# Substitutions in a minibinder against TusA

The target is the sulfur carrier protein TusA from Buchnera aphidicola subsp. Acyrthosiphon pisum. The site is a largely helical surface where aromatic and aliphatic side chains lie among charged ones.

Target sequence: MKKNIILNLIGLRCPEPIMIIRKTIRDMKDNEKILILSDDPATKRDIPNFCYFMEHKLLKNEIKVKPYRYLLKKGL

Starting binder, 79 residues: SNASKNLAESFRRELKALLKRGKLDKIEELFKKVKPYVRSAAEVAIMYFIIEDEGEKYGYSEKEIAEILAKFLRVIFSN

Predicted starting complex, target first:
């Protein structure tokens, strides 16, 4: 059974989305997944950058239409 | 895009070296060096998170990490 934490960040703007993602991920276990919802276009750059520098995986994104959906995994 | 990745990679590398050797008196020079290349609040936030993680990794106390972060924010946001 997949356990995905869902984090709804619709309505928030840069830099709030990555600040909240950071706080949430710190309390997660390694390899746990989180689904992030956003309508901020800045997340298209900011979430991949966050994953790269904080060493998490961006597994999937769906960014053609709002809300944008990002599936992240804690850790590499 | 490549400029941003090079900046953050260089920042992380230099920060780690200073933290590992306890050279905190030079850490403000690093922050001043990177300030002109920071372009967004998200980049500031990511650098802030890097300082938190590396500070914890090298065994700095919460108080010491908070002092480093305060110095970082002062350099980035004021003259």
């Amino acid at each position: 059974m997949k356990k995905n934490i869902i984090l709804n960040l619709i309505g928030l703007r840069c830099p709030e989305p990555i600040m909240i993602i950071r706080k949430t991920i710190r309390d997660m276990k390694d390899n746990e997944k989180i689904l992030i919802l956003s309508d901020d276009p800045a997340t298209k750059r900011d979430i991949p950058n966050f994953c790269y520098f904080m060493e998490h995986k961006l597994l999937k994104n769906e960014i053609k239409v709002k809300p944008y959906r990002y599936l992240l995994k804690k850790g590499l | 895009s490549n400029a941003s990745k090079n900046l953050a990679e260089s920042f992380r590398r230099e920060l780690k070296a200073l933290l590992k050797r306890g050279k905190l008196d030079k850490i403000e020079e690093l922050f001043k060096k990177v300030k002109p290349y920071v372009r967004s609040a998200a980049e500031v936030a990511i650098m802030y998170f890097i300082i938190e993680d590396e500070g914890e990794k090298y065994g700095y106390s919460e108080k010491e990490i908070a002092e480093i972060l305060a110095k970082f924010l002062r350099v980035i946001f004021s003259n």

All structures and changes in binding described here come from computation, not experiment.

In the starting design, binder helix 1 lies against target Tyr52 and Phe53. Binder helix 3 covers a hydrophobic patch that includes target Ile18, Met19, Phe50 and Met54, and its acidic residues pair with target Arg22 and Arg26. Every substitution is in the binder, and each mutant is compared with the working design, the best sequence up to that point.

## Mutant 1

With Ala42 to Trp and Ala45 to Val, both in helix 3, predicted affinity falls sharply. The original alanines sit against target Asp46 and Ile18, respectively, whereas the mutant cannot be placed reliably on the target. Crowding at a close approach of the helix is a plausible cause, although neither substitution can be blamed alone.

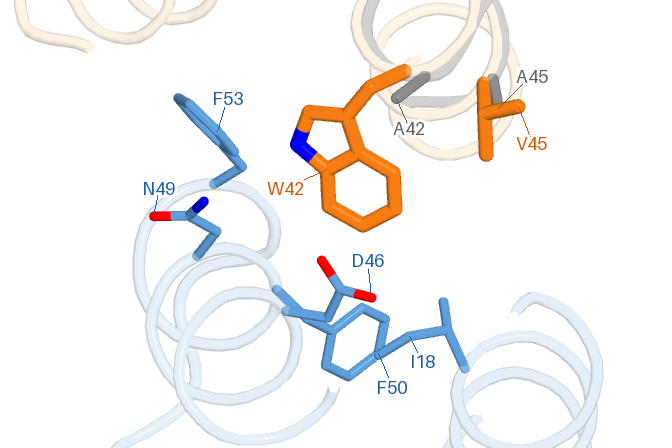
Ala42 to Trp and Ala45 to Val, with the old binder laid onto the new pose, old side chains in gray, new ones in orange, and target residues including Ile18 and Asp46 in blue. Throughout, dashed lines are the polar contacts of just the one model drawn; the text counts only contacts that most of the models share.

## Mutant 2

Ser4 to Ala in helix 1 and Phe49 to Tyr in helix 3 are together predicted to impair binding. Position 4 only grazes target Phe53 in either form. Binder Phe49 contacts target Ile18, Met19, Arg22, Phe50 and Met54, but tyrosine keeps only Arg22 and Met54. Its added hydroxyl may be a poor match for this mostly nonpolar patch.

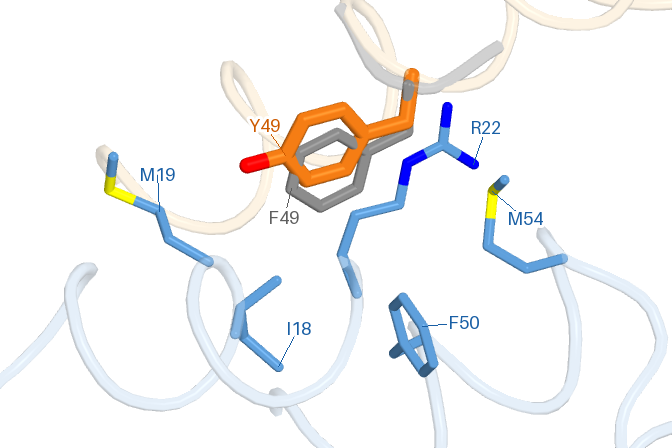
Phe49 to Tyr among target Ile18, Met19, Arg22, Phe50 and Met54.

## Mutant 3

Lys5 to Phe, in helix 1, is predicted to stabilize the complex greatly. Both side chains rest on target Tyr52 and Phe53, but a flat, uncharged ring probably complements these aromatics better than a flexible lysine. Binder Glu9, Arg12 and Ile50 also settle against target Phe53, while a backbone hydrogen bond to target Arg22 and one salt bridge to target Arg26 are lost. This mutant becomes the working design.

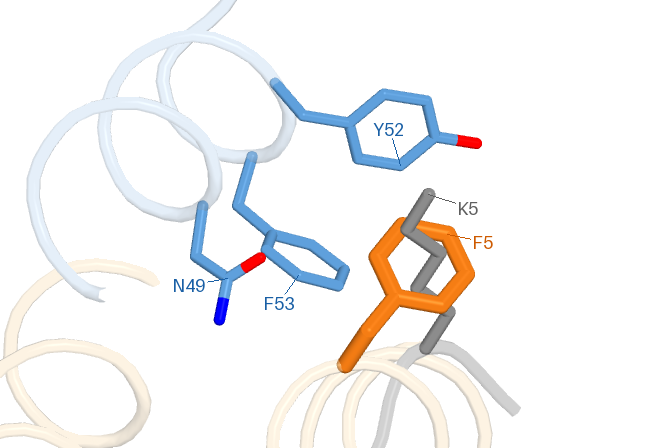
Lys5 to Phe beside target Asn49, Tyr52 and Phe53.

## Mutant 4

Ser40 to Thr, in the loop before helix 3, lowers predicted affinity by a large margin. The serine has no persistent target contact, and threonine, larger by one methyl group, only brushes target Arg45. Elsewhere, binder Glu9 and Arg12 gain hydrogen bonds, but Arg12 and Ile50 lose their packing against target Phe53, and binder Ala45 leaves target Ile18. The local contacts do not explain so large an effect.

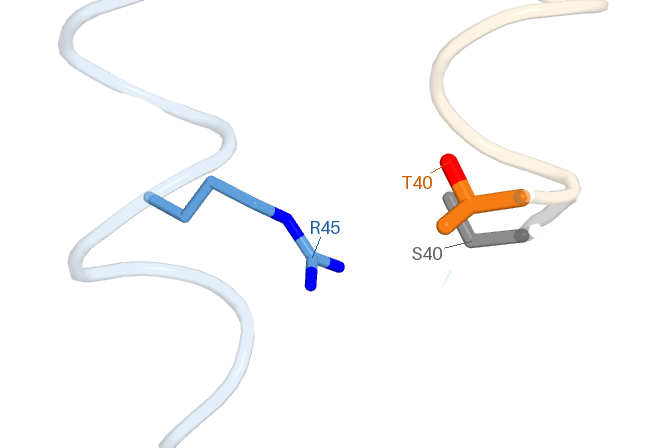
Ser40 to Thr near target Arg45.

## Mutant 5

Ala45 to Arg in helix 3, combined with Glu62 to Pro in helix 4, is predicted to destabilize the complex severely. Binder Ala45 originally meets target Ile18, and Glu62 has no lasting contact. The mutant yields no dependable bound structure. A long, charged side chain may fit badly against isoleucine, and proline can disturb a helix, so either could be responsible.

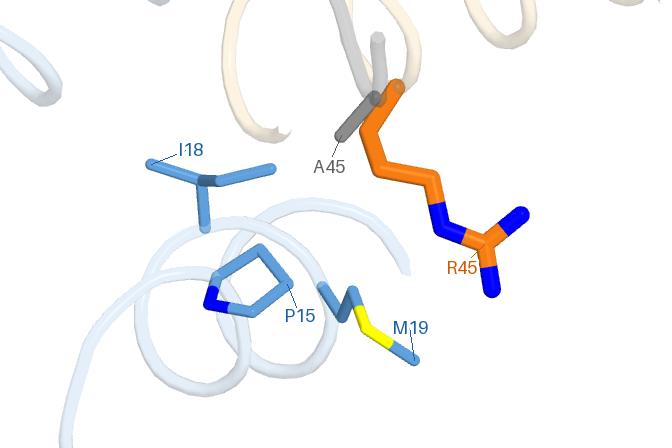
Ala45 to Arg with target Pro15, Ile18 and Met19.

## Mutant 6

Predicted affinity after Ala8 to Met in helix 1 and Ile50 to Tyr in helix 3 falls steeply. Both positions still touch target Phe53, with the methionine also reaching target Asn49 and the tyrosine target Met54. However, binder Phe5 and Glu9 lose target Phe53, and binder Ala45 loses target Ile18. Enlarging two side chains around the same ring may displace its other partners.

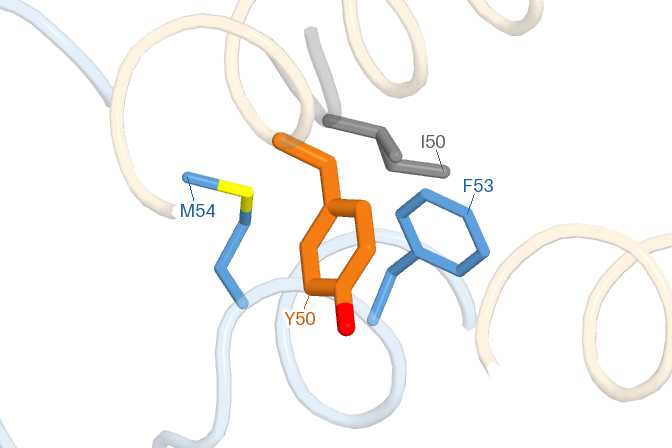
Ile50 to Tyr beside target Phe53 and Met54.

## Mutant 7

Lys71 to Ile and Ile76 to Leu leave predicted affinity essentially unchanged. These helix 4 positions make no sustained contact with the target before or after, which is consistent with the neutral result. The working design still carries only Lys5 to Phe.

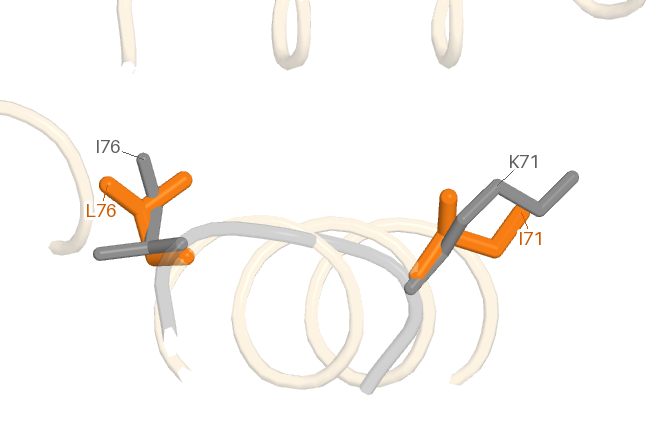
Lys71 to Ile and Ile76 to Leu, with no target residue near enough to draw.

## Mutant 8

Glu9 to Tyr, in helix 1, is predicted to impair binding substantially. The glutamate lies against target Phe53, whereas tyrosine only skims target Tyr52 and Phe53. Binder Arg12 and Ile50 also stop packing against that phenylalanine, although Arg12 gains a hydrogen bond to its backbone. An aromatic ring near the target's aromatics apparently helps only where its position lets it lie against them.

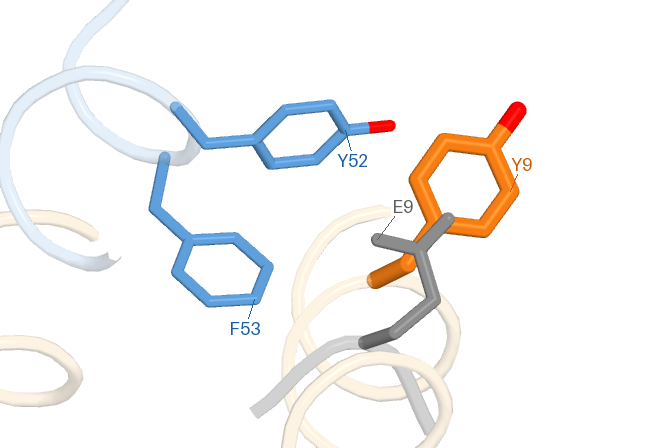
Glu9 to Tyr near target Tyr52 and Phe53.

## Mutant 9

When Ala45 to Val accompanies Phe49 to Tyr, predicted affinity falls. Valine extends the alanine's contact with target Ile18 to target Pro15 and Met19. Tyrosine keeps target Arg22, Phe50 and Met54 but gives up Ile18 and Met19. The valine's wider reach thus brings no net benefit in this pair, and its separate effect is unknown.

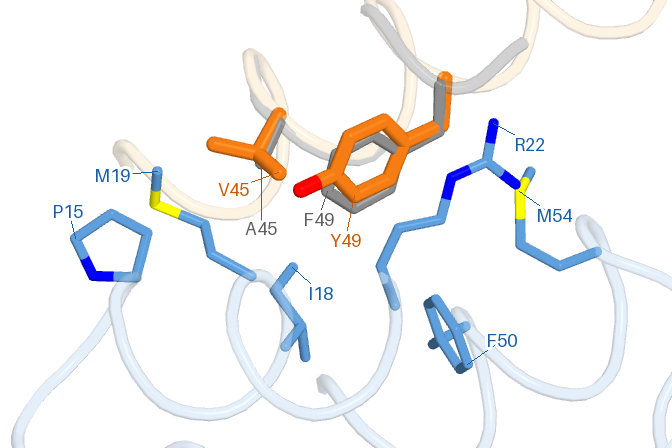
Phe49 to Tyr and Ala45 to Val with target Pro15, Ile18, Met19, Arg22, Phe50 and Met54.

## Mutant 10

Arg12 to Lys in helix 1, together with Ser40 to Thr, raises predicted affinity slightly. Where arginine leans on target Phe53, lysine donates a hydrogen bond to that residue's backbone and forms a salt bridge with target Glu55. Binder Thr40 again only brushes target Arg45. Because Ser40 to Thr alone is strongly unfavorable in mutant 4, the lysine probably supplies the gain. Both substitutions enter the working design.

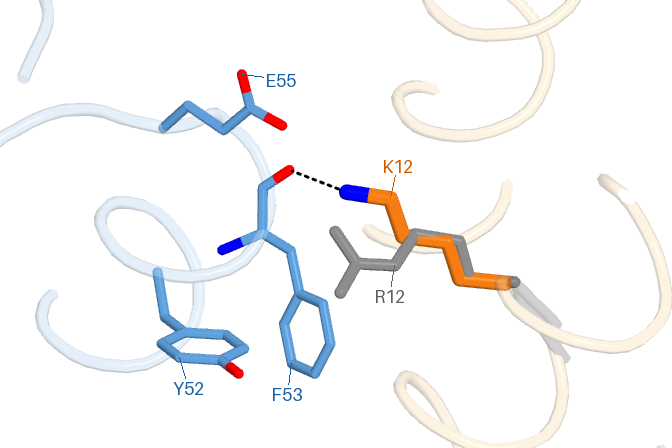
Arg12 to Lys beside target Tyr52, Phe53 and Glu55.

## Mutant 11

Phe49 to Tyr, now on its own, makes little difference to predicted affinity and is not kept. Tyrosine loses target Met19 but holds the phenylalanine's other partners, while binder Ala45 and Ile46 come away from target Ile18. The hydroxyl appears tolerable in this background, so the losses in mutants 2 and 9 may depend on their accompanying substitutions or the surrounding sequence.

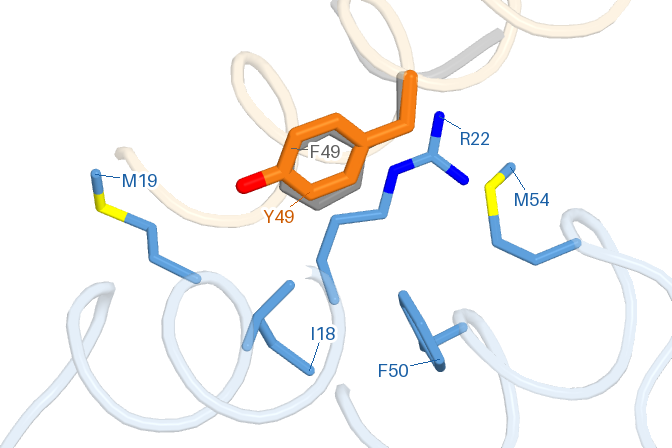
Phe49 to Tyr with target Ile18, Met19, Arg22, Phe50 and Met54.

## Mutant 12

Thr40 to Ser in the loop and Met47 to Ile in helix 3 are predicted to destabilize the complex markedly. Position 40 loses its faint contact with target Arg45, and position 47 has no stable target contact in either form. Binder Phe5, Glu9 and Ile50 all separate from target Phe53. The effect is probably indirect, perhaps through altered packing between the binder's helices, and cannot be assigned to one substitution.

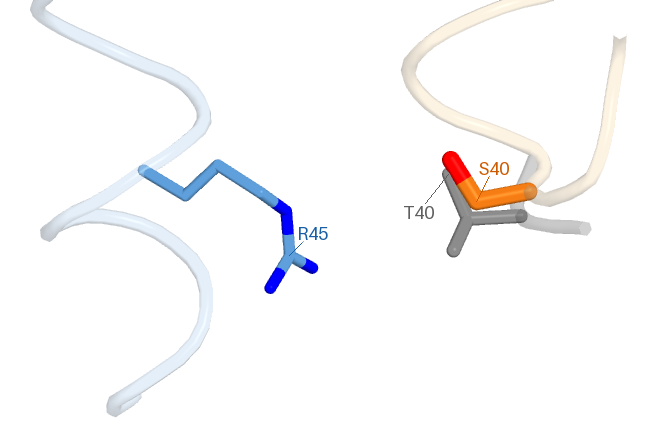
Thr40 to Ser near target Arg45.

## Mutant 13

With Ala8 to Val in helix 1 and Ile46 to Thr in helix 3, predicted affinity holds roughly steady. Valine preserves the alanine's contact with target Phe53. The smaller, more polar threonine also retains that ring but loses target Ile18 and Asn49. The substitutions may each be mild or may offset one another, and neither is carried forward.

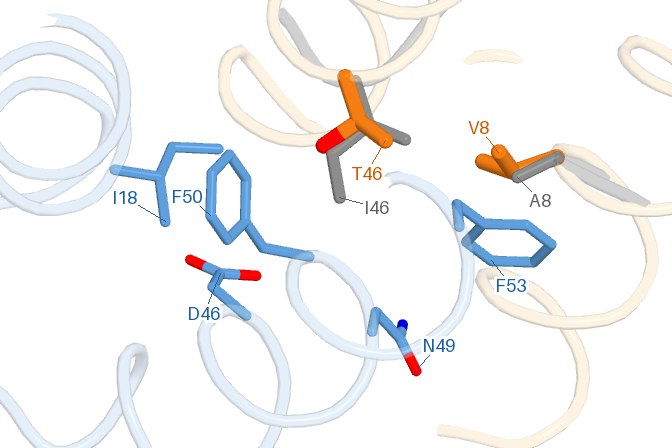
Ile46 to Thr and Ala8 to Val with target residues including Ile18, Asn49 and Phe53.

## Mutant 14

Ser4 to Glu and Phe49 to Trp produce a large fall in predicted affinity. Binder Ser4 by now touches target Arg45, and glutamate adds a salt bridge to it. Tryptophan meets the same target residues as phenylalanine, while target Ile18 trades its contact with binder Ala45 for one with Ala42. The bulkier ring may shift helix 3, but the contacts offer no clear explanation.

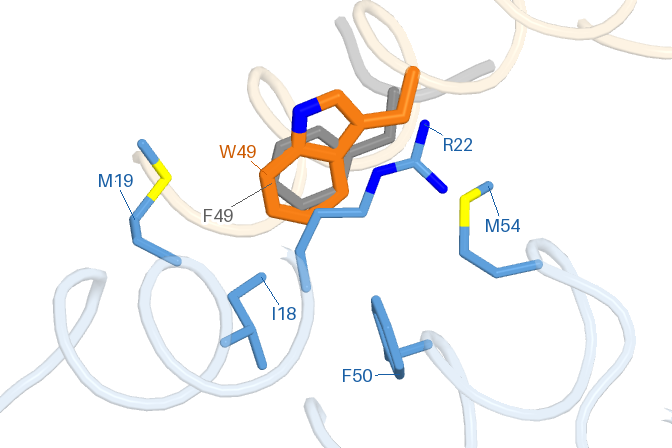
Phe49 to Trp among target Ile18, Met19, Arg22, Phe50 and Met54.

## Mutant 15

Ala8 to Leu and Glu9 to Ala, neighbors in helix 1, are predicted to improve binding slightly. Both positions stay against target Phe53, and leucine also reaches target Asn49. Binder Ile46 exchanges target Phe53 for Phe50, and binder Phe49 loses target Ile18. More nonpolar surface and less charge around target Phe53 could account for the gain, though the two contributions are not separated. The working design takes on both.

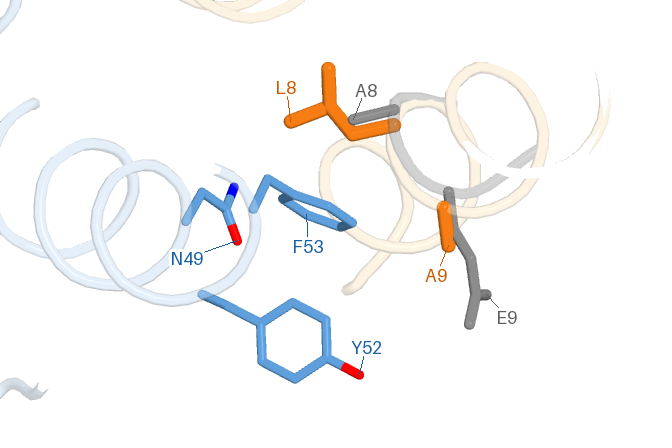
Ala8 to Leu and Glu9 to Ala beside target Asn49, Tyr52 and Phe53.

## Mutant 16

Thr40 to Gln in the loop and Asp53 to Gln in helix 3 have no appreciable effect on predicted binding. The longer Gln40 makes fuller contact with target Arg45. Binder position 53 stays against target Met54 but exchanges its salt bridge with target Arg22 for a hydrogen bond to the backbone of target Phe53. Gains and losses may balance, and the working design is unchanged.

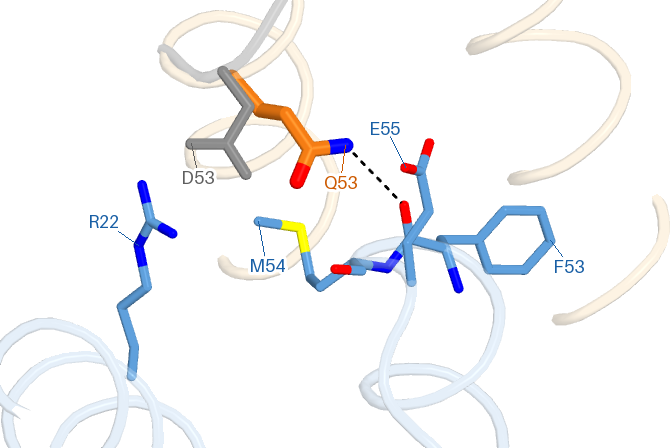
Asp53 to Gln with target Arg22, Phe53, Met54 and Glu55.

## Mutant 17

After Phe5 to Lys and Ala42 to Ser, predicted affinity is about the same, and neither is retained. Lysine still lies on target Tyr52 and Phe53, while serine adds a hydrogen bond to the alanine's partner, target Asp46. Given the strong preference for phenylalanine in mutant 3, this bond may compensate for its removal, or the other helix 1 substitutions may have made the ring less important.

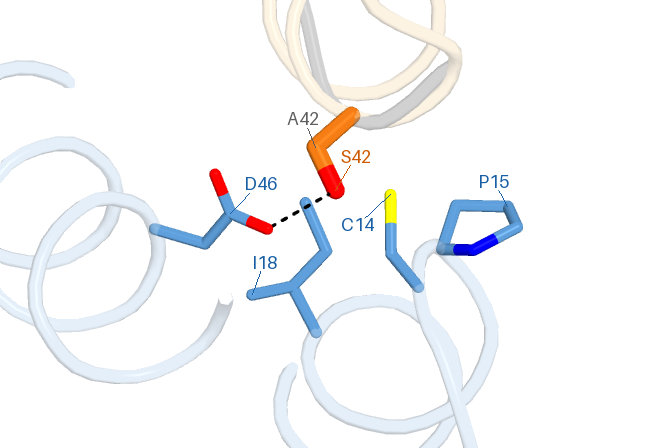
Ala42 to Ser with target Cys14, Pro15, Ile18 and Asp46.

## The resulting design and the target's preferences

The best design overall is mutant 15, whose predicted affinity is far above that of the start and whose interface is modelled with confidence. It carries Lys5 to Phe, Ala8 to Leu, Glu9 to Ala, Arg12 to Lys and Ser40 to Thr.

Final sequence: SNASFNLLASFKRELKALLKRGKLDKIEELFKKVKPYVRTAAEVAIMYFIIEDEGEKYGYSEKEIAEILAKFLRVIFSN

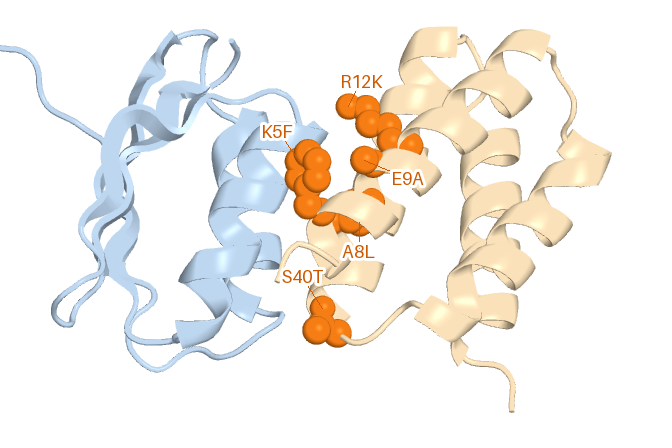
The whole final complex, with the target in pale blue, the binder in pale orange, and side chains that differ from the start as orange spheres.

The predictions favor a binder that surrounds target Phe53 with nonpolar side chains: an aromatic ring at position 5, which also meets target Tyr52, the Leu8 and Ala9 pair, and Ile50. At the edge of this cluster they favor lysine at binder position 12, reaching the backbone of target Phe53 and the charge of target Glu55.

Along helix 3, the favored design keeps small residues at positions 41, 42 and 45, facing target Pro15, Asp46 and Ile18, with serine apparently acceptable at 42. Binder Ile46 and Phe49 cover the hydrophobic patch, where tyrosine at 49 is at best neutral. Acidic binder residues 52 and 53 pair with target Arg22, and the former also with target Arg26.

The predictions disfavor tyrosine at binder position 9. On the evidence of paired substitutions only, they also argue against large residues at 42 and 45, tryptophan at 49, and enlarging 8 and 50 together. Even conservative changes with little direct contact, such as those at binder loop position 40, call for caution, since their predicted effect depends on the rest of the sequence.